# Designing a minibinder for a rhodanese domain-containing protein from Eubacteriales

Target sequence: MMNLVKEYFQGIPQDKYGIDLVKFEEMNIKGQLKGYILLDIREREKFNAFRIAGSINIPFREIGANLERIPKDQKIILICNTGFTAAQTSSLLNLLGYQTWTLRDGIEGYIDIGGEVERTRLAA

Starting binder sequence: MTLAEFKALKMKAVIEILETWANSDDPESEEVLSESQRKKMEALVSVVYDGLESEEDAQKLIDILQQ

Structure prediction before any mutation:
């Protein structure tokens, strides 16, 4: 039992899928995010109000019906408000053979460190 | 516990939490999760962020997921 559990966690480093906010911003500045899909799983209304530049939206409730839209051969960073829903979604998708990571602390954390987001404004 | 059993245990917990959030009005609220579900969610999030570095922590995770 204990040897098998140790073997499992040593052989599956992908169980650690979190990307720290500072690392994410460094990747952004260095152009290293271009190889990733930024998948925002928040409700559509929140995504339409503001989002990280270049991200696409599939609300997490709709992911099961939209799996064909999510490529298994491309790296994906999941984004939600605080990172909790994205962490669980990343765990499920990776068990299904996807290559996903989670933005730690989510878009709210990204804003808190001064990260820029695209905002939709009323015509004023 | 076999590797397959451990993977199934994780998947069951992840699916349970995601289904609870999907059926709620607030998909990230800890208040919609039971105490057991919240402990599972927090343990799983910790692994995603920090990894799992000791057999003691691995056994604690298994114990939590089996609640």
């Amino acid at each position: 039992m204990m040897n098998l559990v140790k073997e499992y966690f040593q052989g599956i480093p992908q169980d650690k899928y979190g990307i720290d906010l500072v690392k994410f911003e460094e990747m952004n500045i260095k152009g290293q995010l271009k190889g990733y899909i930024l998948l925002d799983i928040r409700e559509r209304e929140k995504f339409n109000a503001f989002r990280i530049a270049g991200s696409i939206n599939i609300p997490f409730r709709e992911i099961g019906a939209n799996l064909e839209r999510i490529p298994k051969d491309q790296k994906i960073i999941l984004i939600c408000n605080t990172g909790f829903t994205a962490a669980q979604t990343s765990s499920l998708l990776n068990l299904l053979g996807y290559q996903t990571w989670t933005l730690r602390d989510g878009i709210e954390g990204y804003i808190d460190i001064g990260g820029e987001v695209e905002r939709t404004r009323l015509a004023a | 516990m076999t590797l397959a059993e451990f993977k199934a245990l994780k998947m069951k917990a992840v699916i349970e939490i995601l289904e609870t959030w999907a059926n709620s009005d607030d998909p990230e609220s800890e208040e919609v999760l039971s105490e057991s579900q919240r402990k599972k969610m927090e343990a799983l999030v910790s692994v995603v962020y920090d990894g799992l570095e000791s057999e003691e922590d691995a056994q604690k995770l298994i114990d939590i997921l089996q609640q």

All structures and binding outcomes here are predictions, with no laboratory measurements behind them.

## V14->I

Does V14->I, in the binder's first helix, improve predicted binding? Yes. Valine packs against the target's Q88, while isoleucine, one carbon larger, also reaches S91 and L92. The extra carbon probably fills spare room on this partly hydrophobic helix. This mutant becomes the parent sequence, the best design so far, from which the next mutant is made and against which it is judged.

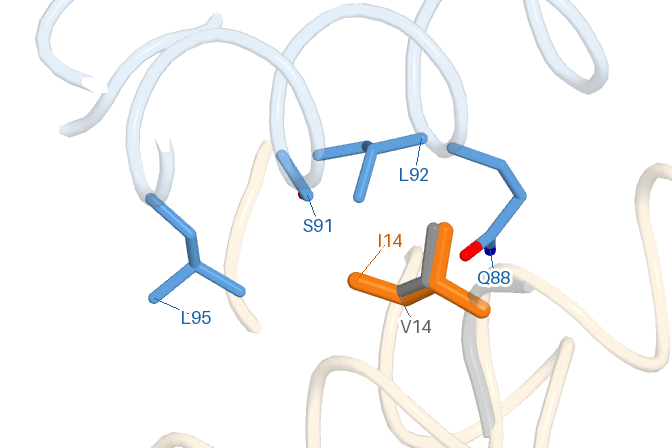
V14->I beside the target's Q88, S91, L92 and L95, with the old side chain gray, the new one orange and target residues blue. These views use one predicted model apiece and draw its polar contacts as dashes; the discussion ignores those that don't recur across predictions.

## L18->E

Does L18->E, a turn further along that helix, reduce predicted binding? Yes, severely. Leucine rests against the target's F60 and Q88, whereas the glutamate mutant has no reliable bound arrangement. The likely cause is the cost of stripping water from a charged group to place it against an aromatic ring. L18 stays.

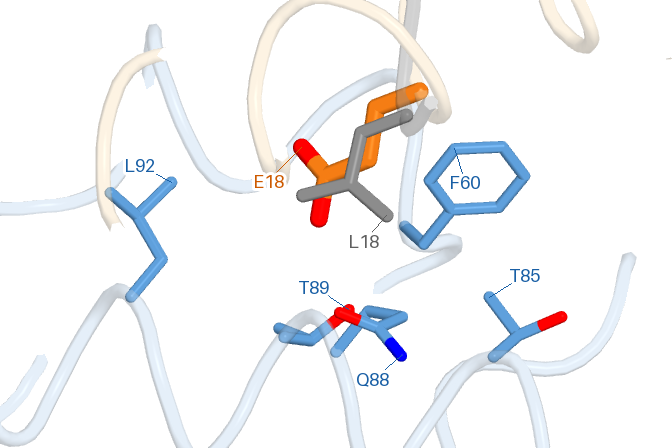
L18->E laid onto the parent's pose, with the target's F60, T85, Q88, T89 and L92.

## M41->Q

What is M41->Q, in the binder's second helix, likely to do to binding? Enhance it, according to the prediction. Methionine packs on the target's Q88, with a backbone hydrogen bond as well. Glutamine keeps a hydrogen bond to Q88 without the packing, and the binder's L3 loses touch with the target's L4. An amide may simply be a better neighbor for another amide. Q41 joins I14 in the parent sequence.

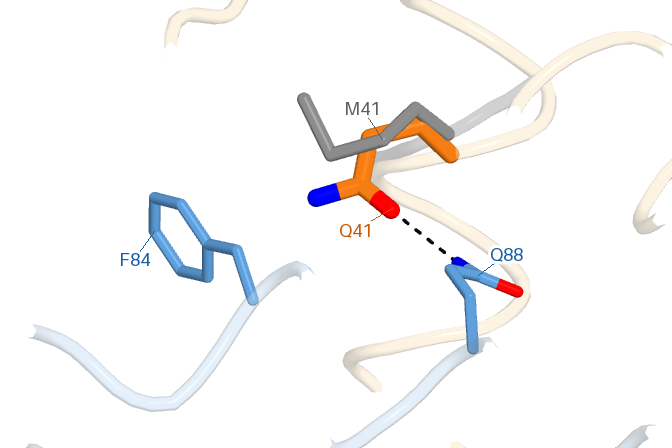
M41->Q with the target's F84 and Q88.

## W21->F and E55->A

Is binding impaired by W21->F in the first helix together with E55->A in the third? Yes, the predicted loss is large. Tryptophan spans the target's F60, F84 and T85, but phenylalanine reaches only F60. A55 packs on the target's V5, which E55 only grazes.

The binder's Q41 and V45 gain packing, while P27, E28 and L44 lose contacts with the target's T85, C80 and Q88, respectively. The smaller ring is a plausible culprit, though neither change is tested alone. Both are dropped.

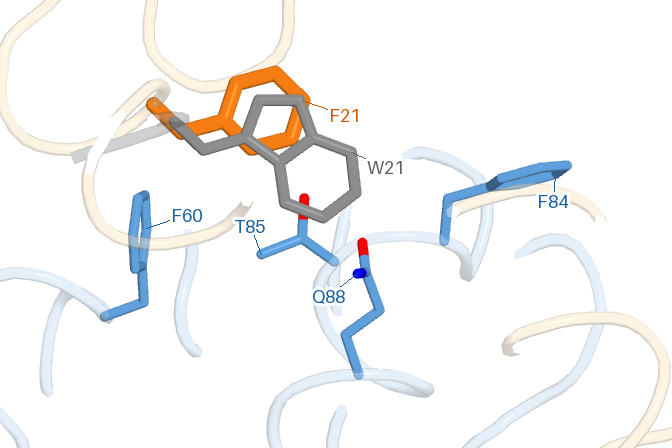
W21->F with the target's F60, F84, T85 and Q88.

## V45->T

Does V45->T, in the second helix, improve predicted binding? No, it is roughly neutral. Threonine has much the same shape as valine and keeps the packing on the target's F84. It adds a hydrogen bond to the target's Q88, but the binder's Q41 loses its own, so one bond appears to replace the other. The parent sequence keeps V45.

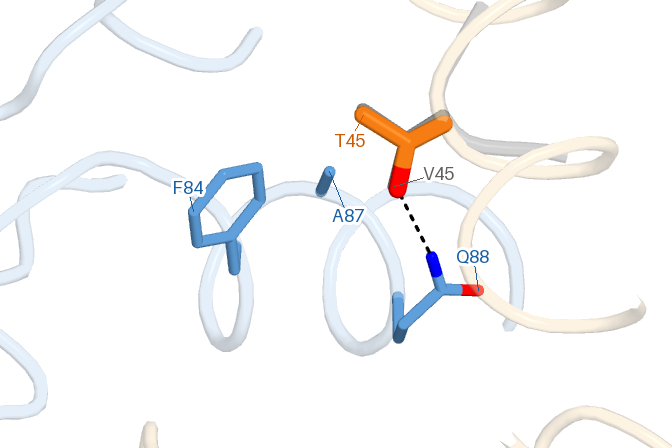
V45->T with the target's F84, A87 and Q88.

## S24->F and V48->F

Do S24->F, in the loop after the first helix, and V48->F, in the second helix, reduce predicted binding? Yes, sharply. In the parent sequence, S24 makes a backbone hydrogen bond with the target's R61. V48 packs on the target's Y17 and A87 and bonds backbone to backbone with Y17 and G18.

The mutant has no dependable pose. Backbone bonds need a close approach, which a bulky ring at either site could prevent. Neither change is kept.

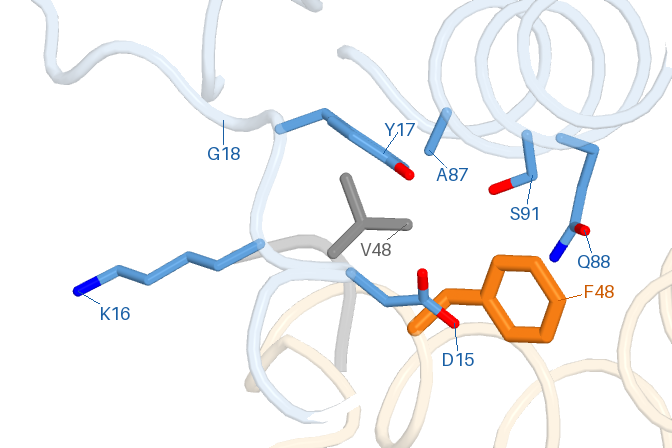
V48->F laid onto the parent's pose, with the target's D15, K16, Y17, G18, A87, Q88 and S91.

## V47->Y

What is V47->Y, in the second helix, likely to do to binding? The prediction is that it diminishes it. Valine packs on the target's D15, whereas tyrosine only brushes D15 and K16. The binder's E55 gains contact with the target's V5, but its Y49 loses packing on A87 and T102. The larger side chain may unsettle this end of the helix, and V47 stays.

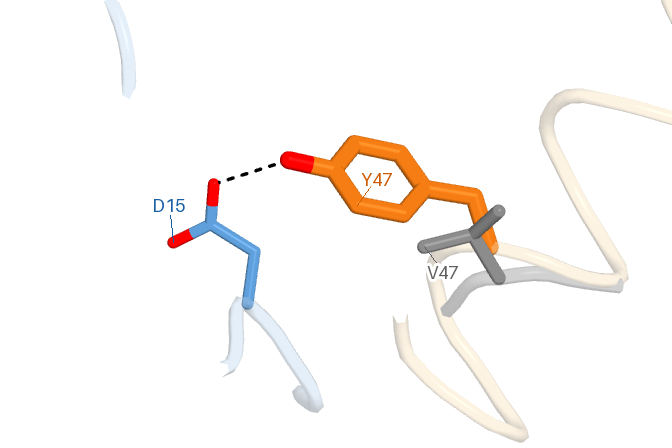
V47->Y with the target's D15.

## L61->R and I62->K

Is binding impaired by L61->R and I62->K, both in the third helix? Yes, the model predicts a heavy loss and gives no trustworthy pose. Neither original residue contacts the target consistently in the parent sequence, so lost contacts cannot explain this. Replacing hydrophobic side chains with charged ones may disturb the binder's own helix packing. The pair is discarded.

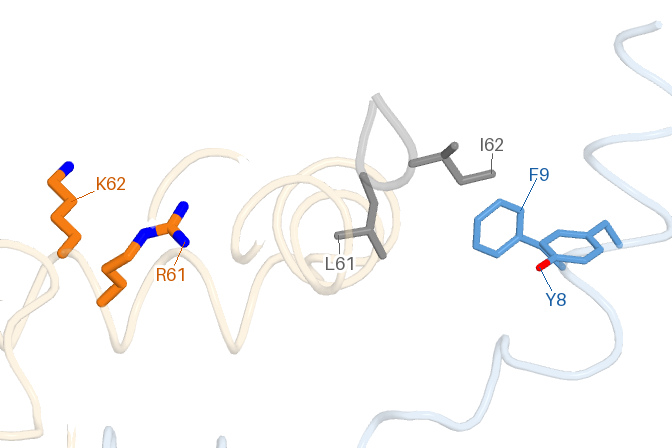
L61->R and I62->K laid onto the parent's pose, with the target's Y8 and F9.

## V47->R

Does V47->R improve predicted binding? No, it makes it much worse. Valine's neighbor on the target is the acidic D15, so arginine could in principle form a salt bridge, yet no convincing complex emerges. Together with the tyrosine result, this suggests that a compact side chain matters more here than an opposite charge. V47 remains.

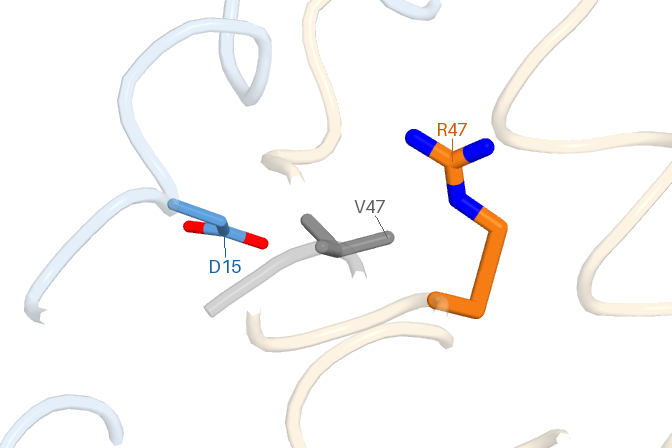
V47->R laid onto the parent's pose, with the target's D15.

## E30->L and Y49->M

Do E30->L, in the loop after the first helix, and Y49->M, in the second helix, reduce predicted binding? Yes, they do. L30 packs on the target's F84 just as E30 does. Y49 lies against the target's G18, A87, T102 and R104 and hydrogen bonds to the G83 backbone, while methionine retains only T102 and R104.

Losing the ring and its hydroxyl is the likelier cause, although the changes are not separated. The parent sequence is unchanged.

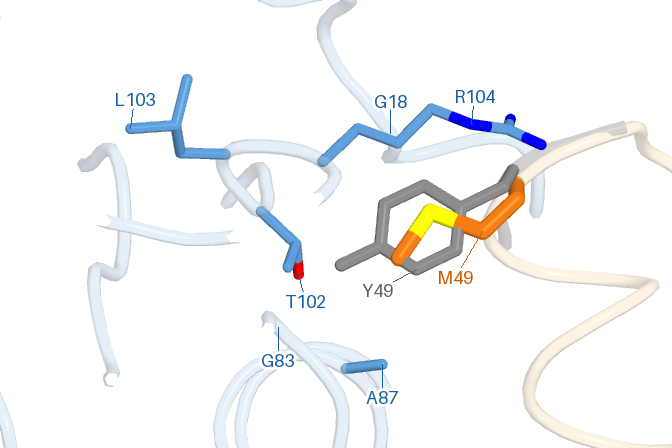
Y49->M with the target's G18, G83, A87, T102, L103 and R104.

## E28->V

What is E28->V, in the same loop as E30, likely to do to binding? Weaken it, the model indicates. Glutamate lies along the target's C80, N81 and T85 and hydrogen bonds to the N81 backbone. Valine, shorter and nonpolar, touches only T85.

The binder's W21 also loses the target's F84, and P27 loses its backbone bond to T85, although the binder's K7 gains contact with the target's Y8. Glutamate probably anchors this loop, and it is retained.

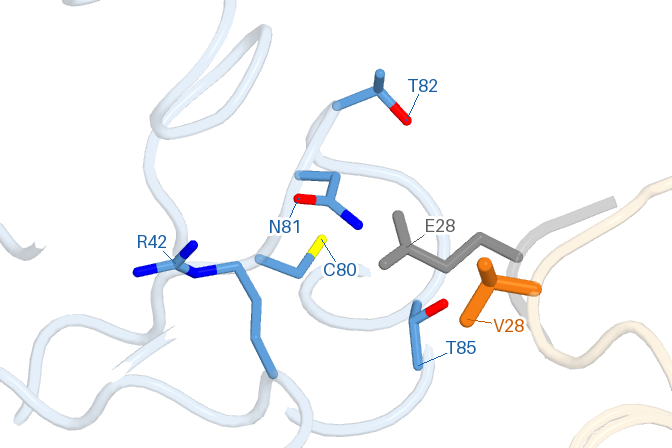
E28->V with the target's R42, C80, N81, T82 and T85.

## E28->M and E30->D

Is binding impaired by the loop changes E28->M and E30->D? Yes, it is predicted to be weaker. Methionine reaches the target's N81 and T85 but loses C80 and the hydrogen bond. The shorter D30 no longer holds the target's F84, and the binder's P27 again loses its bond to T85.

Gains at the binder's L3, K7 and Y49 do not compensate. The result fits a need for a hydrogen bond acceptor at position 28, but D30 may contribute too. Neither carries forward.

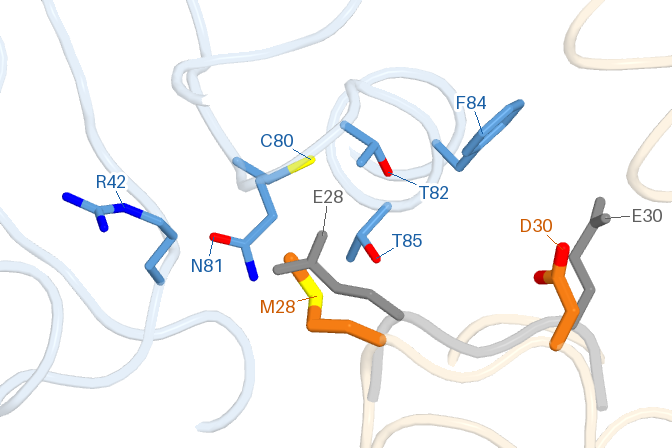
E28->M and E30->D with the target's R42, C80, N81, T82, F84 and T85.

## Y49->E and L61->F

Does Y49->E in the second helix, paired with L61->F in the third, improve predicted binding? No, it makes it far worse. E49 forms a salt bridge with the target's R104 but gives up tyrosine's contacts with G18, G83, A87 and T102. The binder's D50 loses its own bridge to R104, while W21 and V45 lose the target's F60 and F84, respectively.

The new bridge thus seems only to displace an old one. F61, like leucine, has no lasting target contact, but it could affect the fold. Both changes are set aside.

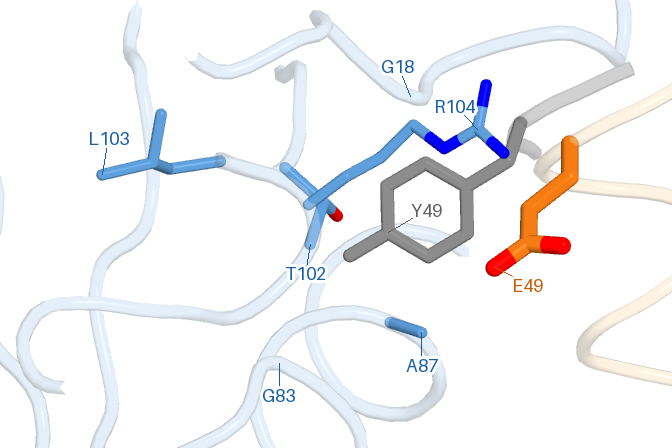
Y49->E with the target's G18, G83, A87, T102, L103 and R104.

## A58->R

Does A58->R, in the third helix, reduce predicted binding? Yes, drastically, leaving no credible pose. Alanine has no regular contact with the target, so the contacts offer no explanation. A long, charged side chain may not fit where a methyl group does. A58 stays.

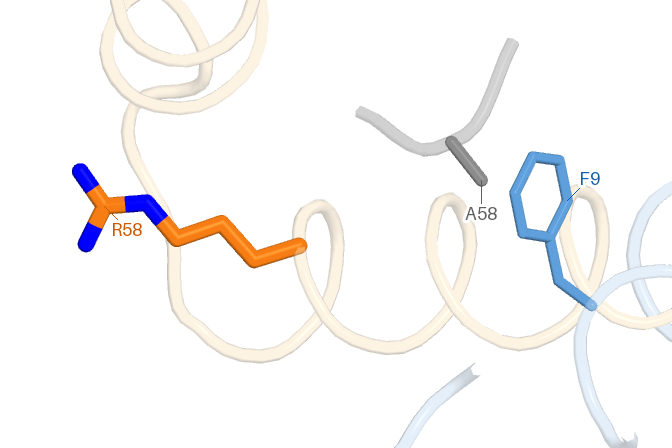
A58->R laid onto the parent's pose, with the target's F9.

## G51->V

What is G51->V, in the loop after the second helix, likely to do to binding? It is expected to diminish it. Valine packs on the target's K16, which glycine hardly reaches, but the binder's Y49 loses contact with the target's A87. Glycine allows backbone angles that other residues resist, and this turn may need them. The parent sequence keeps G51.

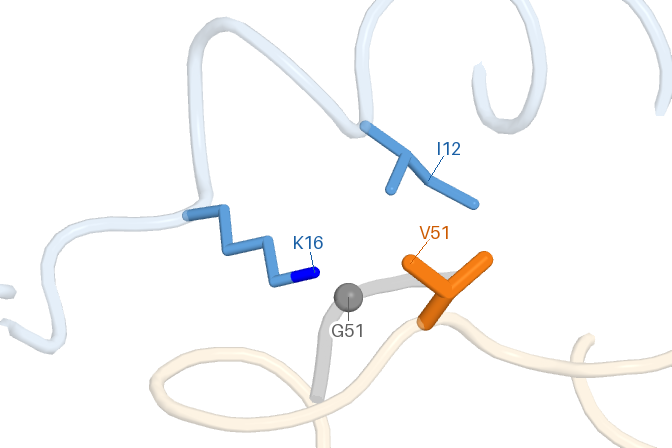
G51->V with the target's I12 and K16.

## L44->M and Q59->E

Is binding impaired by L44->M in the second helix and Q59->E in the third? Not at all; it is predicted to be enhanced. M44 only skims the target's Q88, on which leucine packs. E59 settles against the target's V5, whereas glutamine has no stable contact.

The binder's L3, E55 and I62 also gain packing on the target's L4, F9 and V5, respectively. A closer fit against the target's N-terminal helix may explain the gain, but neither change can be credited alone. Both enter the parent sequence.

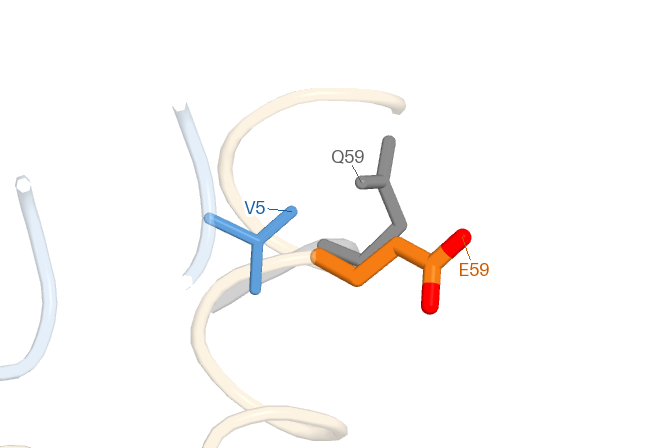
Q59->E with the target's V5.

## G51->S

Does G51->S improve predicted binding? No, it makes it much worse. Glycine only grazes the target's K16, yet the serine mutant has no reliable pose. Since both serine and valine do poorly, the turn probably depends on glycine's flexibility, though the contacts do not reveal why serine fares worse. G51 is kept.

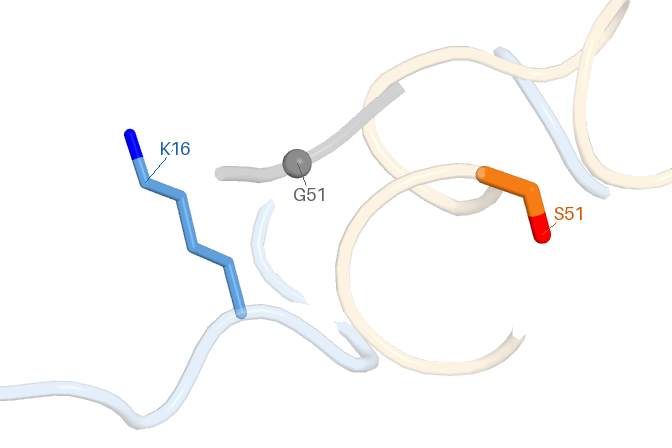
G51->S laid onto the parent's pose, with the target's K16.

## The resulting design

The best design carries V14->I, M41->Q, L44->M and Q59->E. It is predicted to bind far better than the starting binder, and its interface is modelled with confidence.

Final binder sequence: MTLAEFKALKMKAIIEILETWANSDDPESEEVLSESQRKKQEAMVSVVYDGLESEEDAEKLIDILQQ

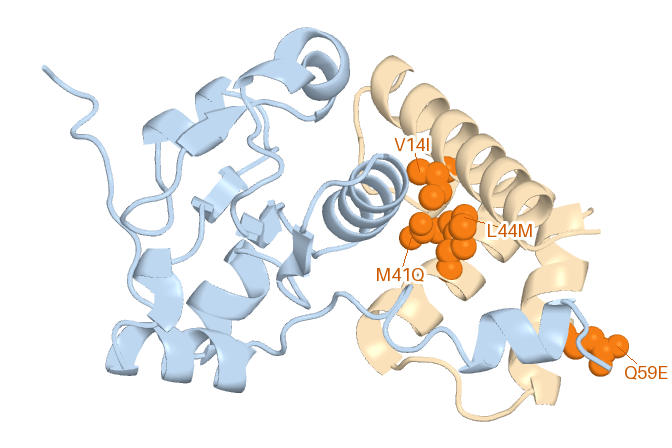
The final complex, with the target pale blue, the binder pale orange and the side chains that differ from the start as orange spheres.

## What this target wants from a binder

The predictions favor hydrophobic side chains on the binder's first helix, with I14, L18 and W21 together covering the target's F60, F84, T85, Q88, S91 and L92. They favor glutamine at binder position 41 for the target's Q88, and a long hydrogen bond acceptor, E28, for its C80 to T82 loop.

On the binder's second helix, compact valines suit positions 47 and 48, and position 45 also accepts threonine. Y49 supplies a ring and a hydroxyl near the target's G83 and T102, while D50 pairs with R104. The binder's third helix packs against the target's N-terminal helix in a design that includes M44 and E59, which are supported only as a pair.

The predictions argue against a negative charge at binder position 18, a nonpolar residue at 28, bulk at 47, arginine at 58 and replacing G51. With less certainty, because the changes come in pairs, they also disfavor shrinking W21, replacing Y49, adding rings at 24 and 48, and placing positive charges at 61 and 62. A new hydrogen bond or salt bridge appears to offer little when it displaces one the binder already makes.